# Mutating a helical minibinder against a Sphingomonas PilZ domain protein

The target is a PilZ domain-containing protein from Sphingomonas, and the sequence shown may be one domain of it. Its site combines a helix near the C terminus, the loop that follows, and a loop near the N terminus. All structures and binding outcomes here are computed predictions, and none comes from an experiment.

Target sequence: MSVRFQEPRLATELPAAMILDEGAPIEAALVNFSRHGFRLHVEGRYQAGETFRLEVAGWPRLVGRVIWSDKGRIGCLFDEPPSGKVFTAMCASATGFDRAAF

Starting 88-residue minibinder: SEEERKKLEKELEAVQREIARAIVVIEMLKEALREAQEKVKNEGGIMSKEELKEEKDFIKFNKKVLKKFFKFLKKYRKREKELKKALA

Predicted complex (target, then binder):
Amino acid sequence: MSVRFQEPRLATELPAAMILDEGAPIEAALVNFSRHGFRLHVEGRYQAGETFRLEVAGWPRLVGRVIWSDKGRIGCLFDEPPSGKVFTAMCASATGFDRAAF
Amino acid sequence: SEEERKKLEKELEAVQREIARAIVVIEMLKEALREAQEKVKNEGGIMSKEELKEEKDFIKFNKKVLKKFFKFLKKYRKREKELKKALA
Repeated sequence: MSVRFQEPRLATELPAAMILDEGAPIEAALVNFSRHGFRLHVEGRYQAGETFRLEVAGWPRLVGRVIWSDKGRIGCLFDEPPSGKVFTAMCASATGFDRAAF
Repeated sequence: SEEERKKLEKELEAVQREIARAIVVIEMLKEALREAQEKVKNEGGIMSKEELKEEKDFIKFNKKVLKKFFKFLKKYRKREKELKKALA
């Protein structure tokens, strides 16, 4: 059981959008993610349990759920964890290769 | 020159950051692969044909992406060695 709370997280700093119900996209930054969850930097206050659509370039449409919110940061779970194939694609798309110009 | 040295040090830091990120991705993908392989091995007999196909397709895809990351990591480690030698 303890192994799951130690799952690896990839630091990203990717542009993201948070979309509540029928609201306009709210600009955010995806700062890390794991198999089951992610963290956003986004302005505003959000209630635990709130769901939203997460949009990241190159990722499929995902639904997140707020677990905690604190001073421009929110900790979230994927409402349904992405499938293994989707997760693999997310990992591949999240890496930048601009440093490969060396 | 001191300017050249600072430029190389900045590049080394960026390369090392990308190496660290690639290692984390490899760990994440290896964990997902292991879970999928265990699921097929232990539960394949009770999975639908469609579910089994989806898991096998994922395993194949995951291995391809892992191979790309291993090649990427090898390339970055080579550049890291070059930069360390230049800064020695």

Two binder helices face the site. On helix 1, R21, V24 and V25 gather around target L10, M28 reaches target P8, F33 and F87, and L29 meets target T88 and C91. On helix 2, F58, F61, N62, V65, F69 and F72 follow the target from G84 to F97. Each round mutates the parent sequence, the best binder so far.

## Round 1: L29F, A32R

With L29F and A32R, predicted affinity decreases, and the parent sequence is kept. Binder L29 rests against target T88 and C91, while binder A32 grazes target R35 and F87. The variant cannot be placed reliably. Phenylalanine may crowd the target helix, or arginine may be repelled by target R35.

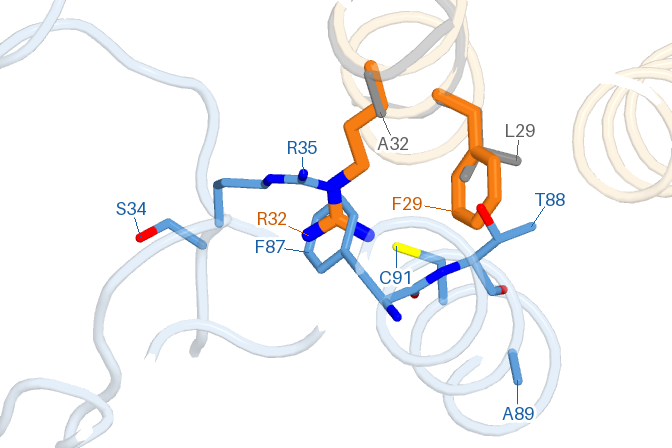
A32R and L29F overlaid on the parent pose near target R35, F87, T88 and C91, with old side chains gray, new ones orange and target residues blue. These views use one predicted model apiece and draw its polar contacts as dashes; the text goes by what most predictions agree on, which may be fewer bonds.

## Round 2: V24Q, F58L, F61W

Combining V24Q, F58L and F61W decreases predicted affinity, so none is retained. In the parent, V24 covers target L10, and the two helix 2 phenylalanines span target G84, K85 and T88. No dependable binding geometry emerges. A polar amide beside leucine could be costly, as could resizing either aromatic residue.

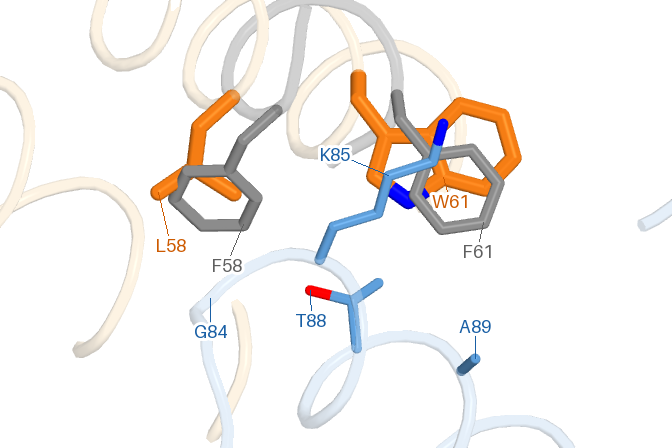
F61W and F58L beside target G84, K85, T88 and A89.

## Round 3: E11Q, E18R

E11Q and E18R leave predicted affinity essentially unchanged, and the parent sequence stays. Binder position 11 has no stable target contact in either form. Binder E18 skims target G96, and arginine only brushes target T95, G96 and F97. Such marginal contacts may explain why the altered charge matters little.

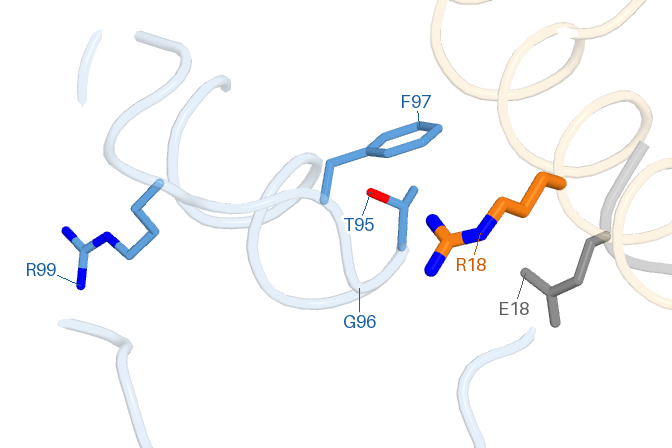
E18R near target T95, G96, F97 and R99.

## Round 4: R21H, F58W, K75H

After R21H, F58W and K75H, predicted affinity decreases and the variant is dropped. Binder R21 lies on target L10 and hydrogen-bonds to the backbone of target A11 and A94, which the shorter histidine may not reach. Tryptophan may also fit poorly against target K85 and T88, whereas binder K75 has no lasting contact to lose. The variant's placement is too uncertain to tell.

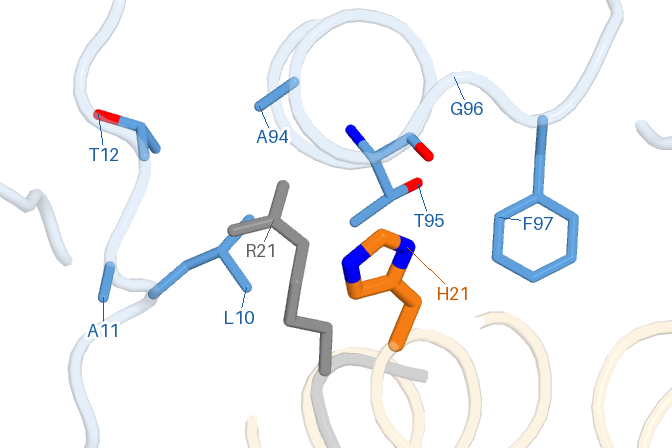
R21H with target L10, A11 and A94.

## Round 5: E11I, L29K, F72V

The mutations E11I, L29K and F72V decrease predicted affinity and are discarded. The complex is not modelled with confidence. Lysine would bring a charge to where binder L29 meets target T88 and C91, and valine would remove the ring that touches target F97. Binder E11 has no steady partner in the parent.

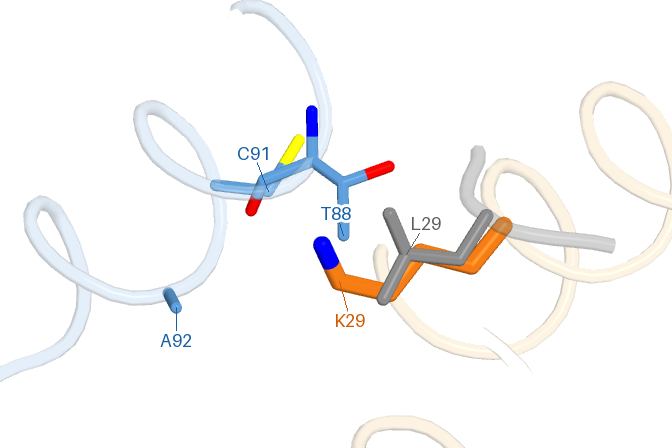
L29K superimposed on the parent pose, with target T88, C91 and A92.

## Round 6: E18D, E27K

With E18D and E27K, predicted affinity increases greatly, and the variant becomes the parent sequence. Both helix 1 glutamates barely reach the target. Binder D18 now sits against target F97, and binder K27 against target P8. The shorter acid may fit the loop better, and lysine's methylene chain suits a proline ring, but their contributions cannot be separated.

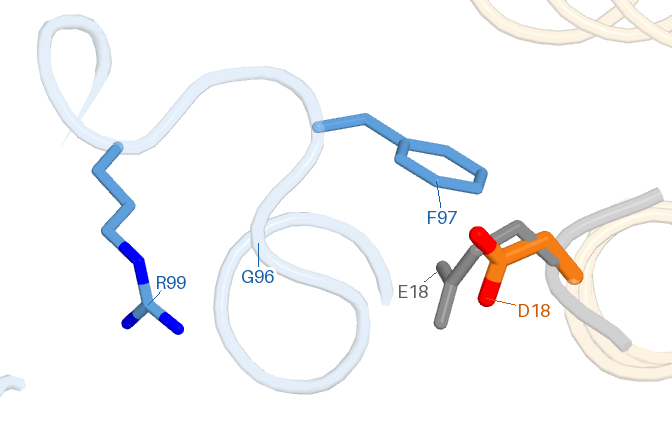
E18D beside target G96, F97 and R99.

## Round 7: K27W, L29I

K27W and L29I sharply decrease predicted affinity, leaving the parent in place. They alter the side chains facing target P8 and target T88 and C91, respectively, and no reliable pose results. Tryptophan may be too bulky, or β-branched isoleucine may fail to reproduce leucine's fit.

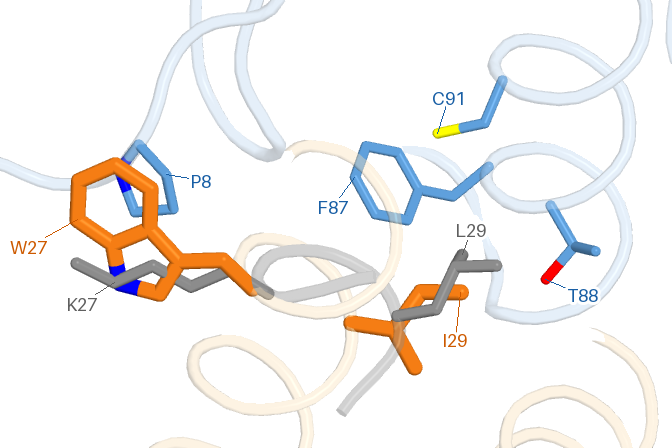
L29I and K27W with target P8, F87, T88 and C91.

## Round 8: R21Y, A32F

R21Y together with A32F produces a large increase in predicted affinity, and both are carried forward. Binder position 21 gives up target L10 and its backbone hydrogen bonds to lay a ring against target P8 and F97. Binder F32 reaches target G84, where the absence of a side chain plausibly leaves room for a flat ring.

The binder also shifts. Its A22 gains target F97, and its V24 and V25 replace its K27 and M28 on target P8. The benefit may come from this rearrangement as much as from either ring.

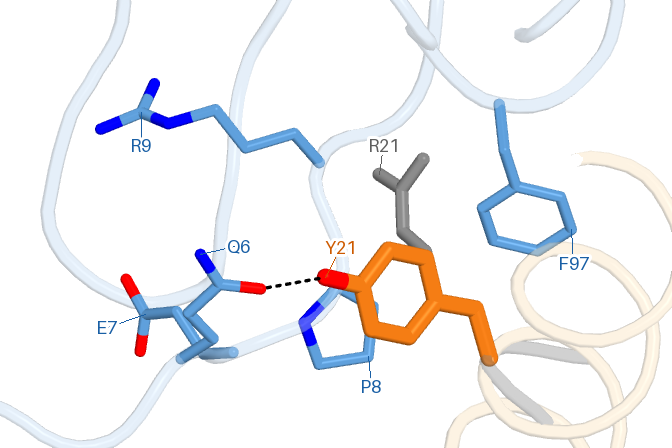
R21Y near target P8, R9 and F97, with the old binder overlaid on the new pose.

## Round 9: Y21F, V25A, F69T

On introducing Y21F, V25A and F69T, predicted affinity decreases steeply, and the parent is retained. Binder V25 and F69 together cover target P8, L10, C91 and F97. Alanine makes only glancing contact and threonine makes none that persists, suggesting a hollowed hydrophobic core. The pose moves, taking binder F21 to target L10, F33, A94 and T95 and breaking the salt bridge from binder E55 to target K85.

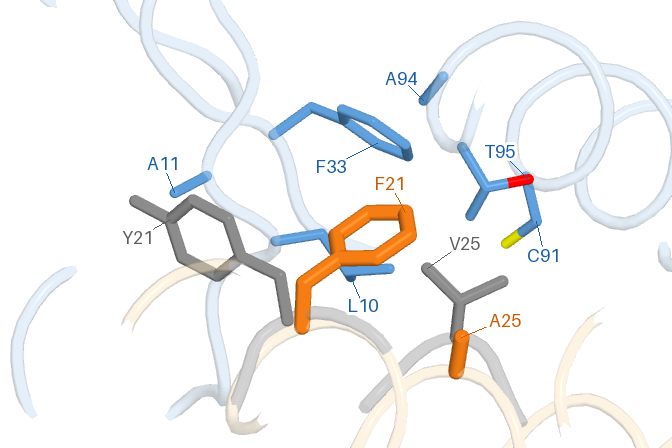
Y21F and V25A near target L10, F33, C91 and A94, with the old binder overlaid on the new pose.

## Round 10: M28F, F32L

For M28F and F32L, predicted affinity holds about level, and neither is adopted. Binder position 28 still contacts target R35 and F87, and position 32 still covers target G84, although binder N62 loses target T88. This end of helix 1 appears to accept some exchange of aromatic and aliphatic side chains.

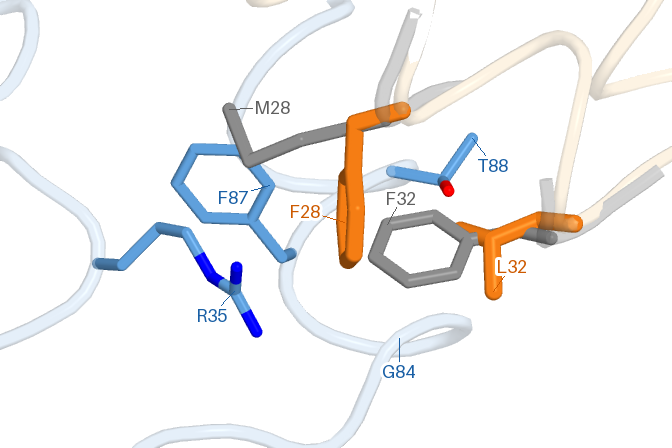
M28F and F32L beside target R35, G84, F87 and T88.

## Round 11: D18Y, F32I, K68L

D18Y, F32I and K68L cause a large decrease in predicted affinity and are set aside. In the parent, D18 forms a salt bridge with target R99, F32 covers target G84, and K68 hydrogen-bonds to the backbone of target A92 and A94. The variant has no trustworthy pose, but tyrosine lacks the charge and leucine the donor group that those polar contacts require.

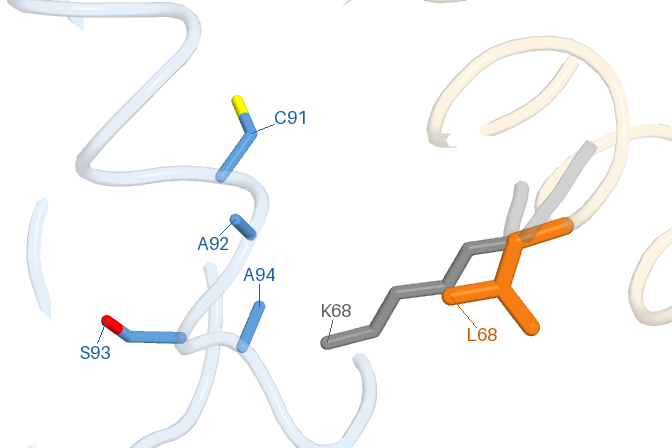
K68L placed on the parent pose, with target C91, A92, S93 and A94.

## Round 12: Y21F, M28L, N62Q

Y21F, M28L and N62Q make little difference to predicted affinity, so the parent stands. Binder F21 keeps target P8 and F97, and binder L28 keeps target R35 and F87. Binder Q62 only grazes target T88, and binder K39 approaches the like-charged target K85. The tyrosine hydroxyl seems dispensable, pointing to V25A or F69T as the likelier cause of the loss in round 9.

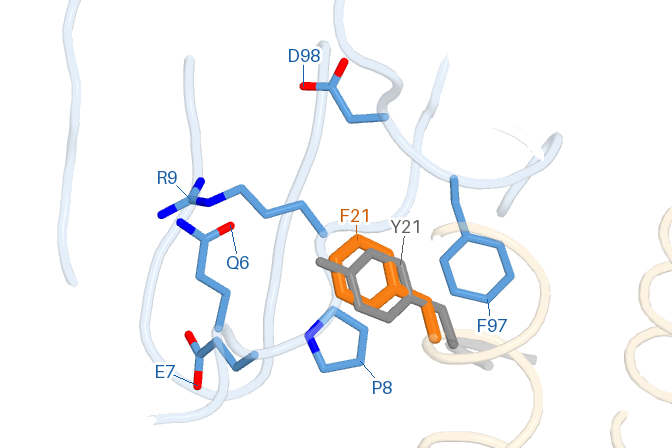
Y21F with target P8, R9, F97 and D98.

## Round 13: A14F, Y21D, F72W

With A14F, Y21D and F72W, predicted affinity increases, giving a new parent sequence. Binder F14 lies against target R99, which alanine scarcely reaches. Binder D21 keeps target P8 and F97 while adding a salt bridge to target R4. Binder W72 extends phenylalanine's coverage of target T95 and G96 to A94 and F97.

Elsewhere, binder E11 pairs with target R99, and binder K68 adds a hydrogen bond to the backbone of target C91. Charge pairing and broader packing may both help, but no mutation is isolated.

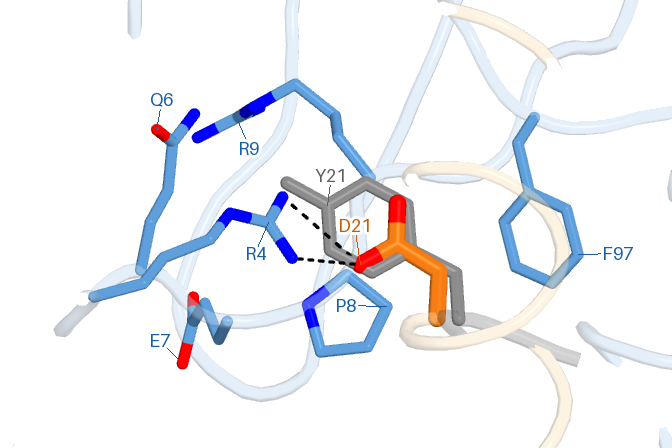
Y21D beside target R4, P8 and F97.

## Round 14: A22F, E55V

Adding A22F and E55V decreases predicted affinity, and both are rejected. Valine removes the salt bridge to target K85. Binder F22 touches target F97, as alanine does, but binder F69 loses that residue, perhaps through crowding. The links from binder E11 to target R99 and binder K68 to target C91 also disappear.

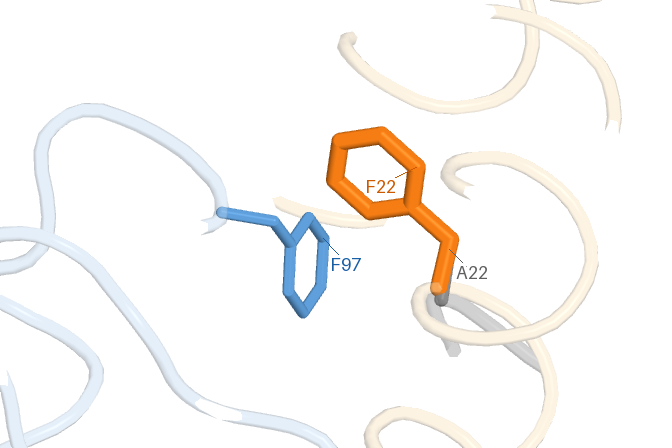
A22F next to target F97.

## Round 15: F58Y, W72M

Under F58Y and W72M, predicted affinity is about the same, and the parent is kept. Binder Y58 preserves packing against target K85 and T88 and adds a hydrogen bond to the latter. Binder M72 retains target G96 and F97 but releases A94 and T95. The effects may cancel, or both may be small.

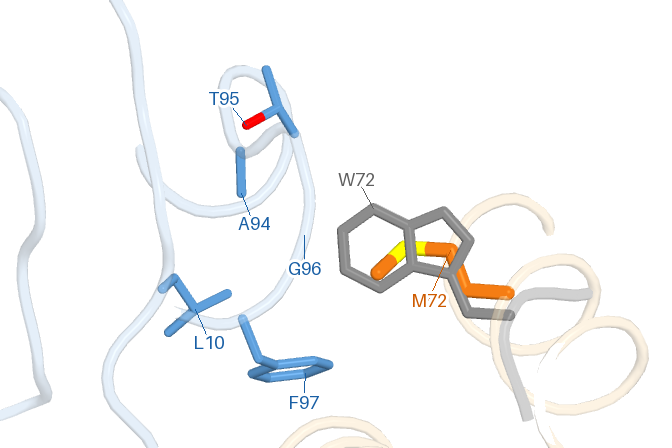
W72M with target A94, T95, G96 and F97.

## Round 16: D21T, F58R, F69Y

D21T, F58R and F69Y decrease predicted affinity substantially and are not carried forward. With no credible pose, explanations rest on the parent's contacts. Threonine cannot form the salt bridge to target R4, arginine would face the positive target K85, and tyrosine would push a hydroxyl among the nonpolar target L10, C91 and F97.

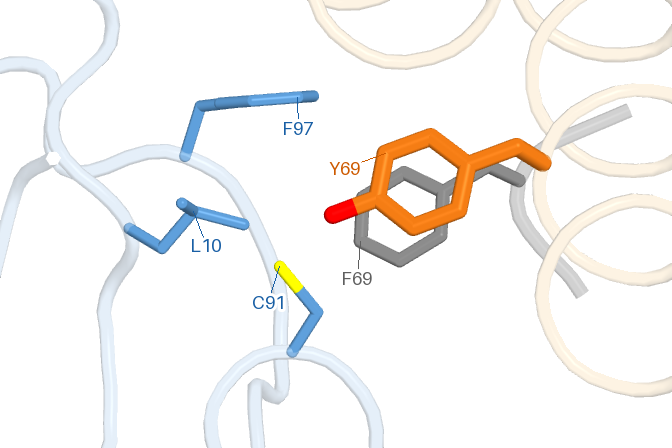
F69Y overlaid on the parent pose, with target L10, C91 and F97.

## Round 17: A22I, V24W, K68F

Following A22I, V24W and K68F, predicted affinity decreases greatly, and the parent remains. Binder I22 still meets target F97, and binder W24 reaches target E7 as well as P8, but binder F68 loses lysine's backbone hydrogen bonds. Binder V25 moves from target P8 to L10, while binder E11 and F69 lose target R99 and F97, respectively. Added bulk may compound the loss of the lysine.

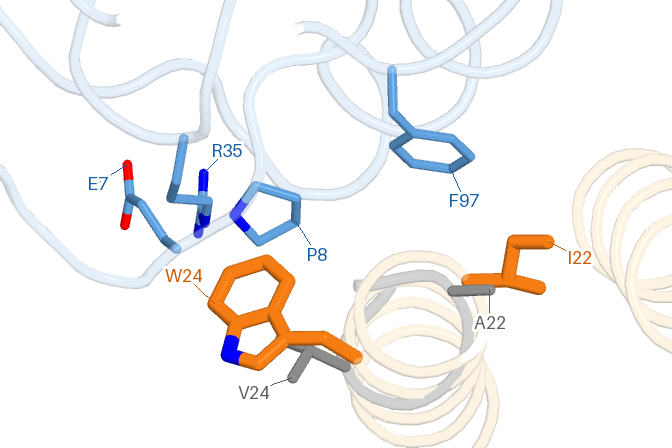
V24W and A22I near target E7, P8, R35 and F97.

## The final design and what the target favors

The best design is that of round 13, with predicted affinity far above the start and a confidently modelled interface. Relative to the starting binder, it carries A14F, E18D, R21D, E27K, A32F and F72W.

Final sequence: SEEERKKLEKELEFVQRDIADAIVVIKMLKEFLREAQEKVKNEGGIMSKEELKEEKDFIKFNKKVLKKFFKWLKKYRKREKELKKALA

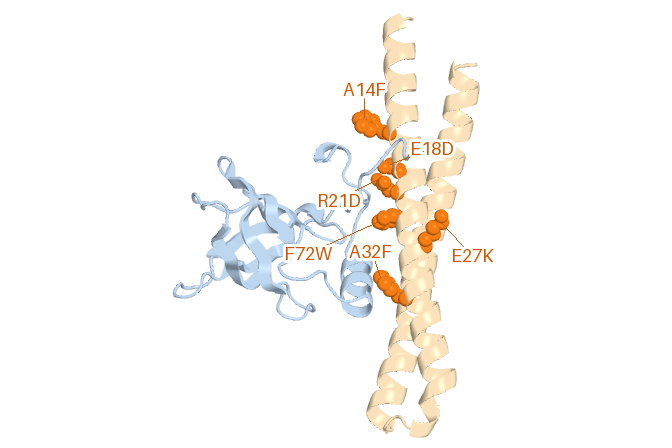
The final complex, with the target pale blue, the binder pale orange and side chains that differ from the start as orange spheres.

The predictions favor a closely fitted hydrophobic center. Binder A22, V24, V25 and F69 cover target P8, L10, C91 and F97, while binder L29, F58, F61 and V65 line the target helix around T88. There is more latitude at binder positions 28 (methionine, leucine or phenylalanine), 32 (phenylalanine or leucine), 58 (phenylalanine or tyrosine) and 72 (tryptophan or methionine).

Around that center, they favor acids facing basic residues: binder D21 at target R4, binder E11 and D18 at target R99, and binder E54 and E55 at target K85. Binder F14 adds a ring against target R99, and binder K68 donates hydrogen bonds to the backbone at the end of the target helix.

Because mutations come in groups, the cautions are inferences. The predictions disfavor replacing binder L29 or K68, shrinking the core or making it polar at positions 25 and 69, adding bulk at 22 and 24, and removing acids that form salt bridges with the target.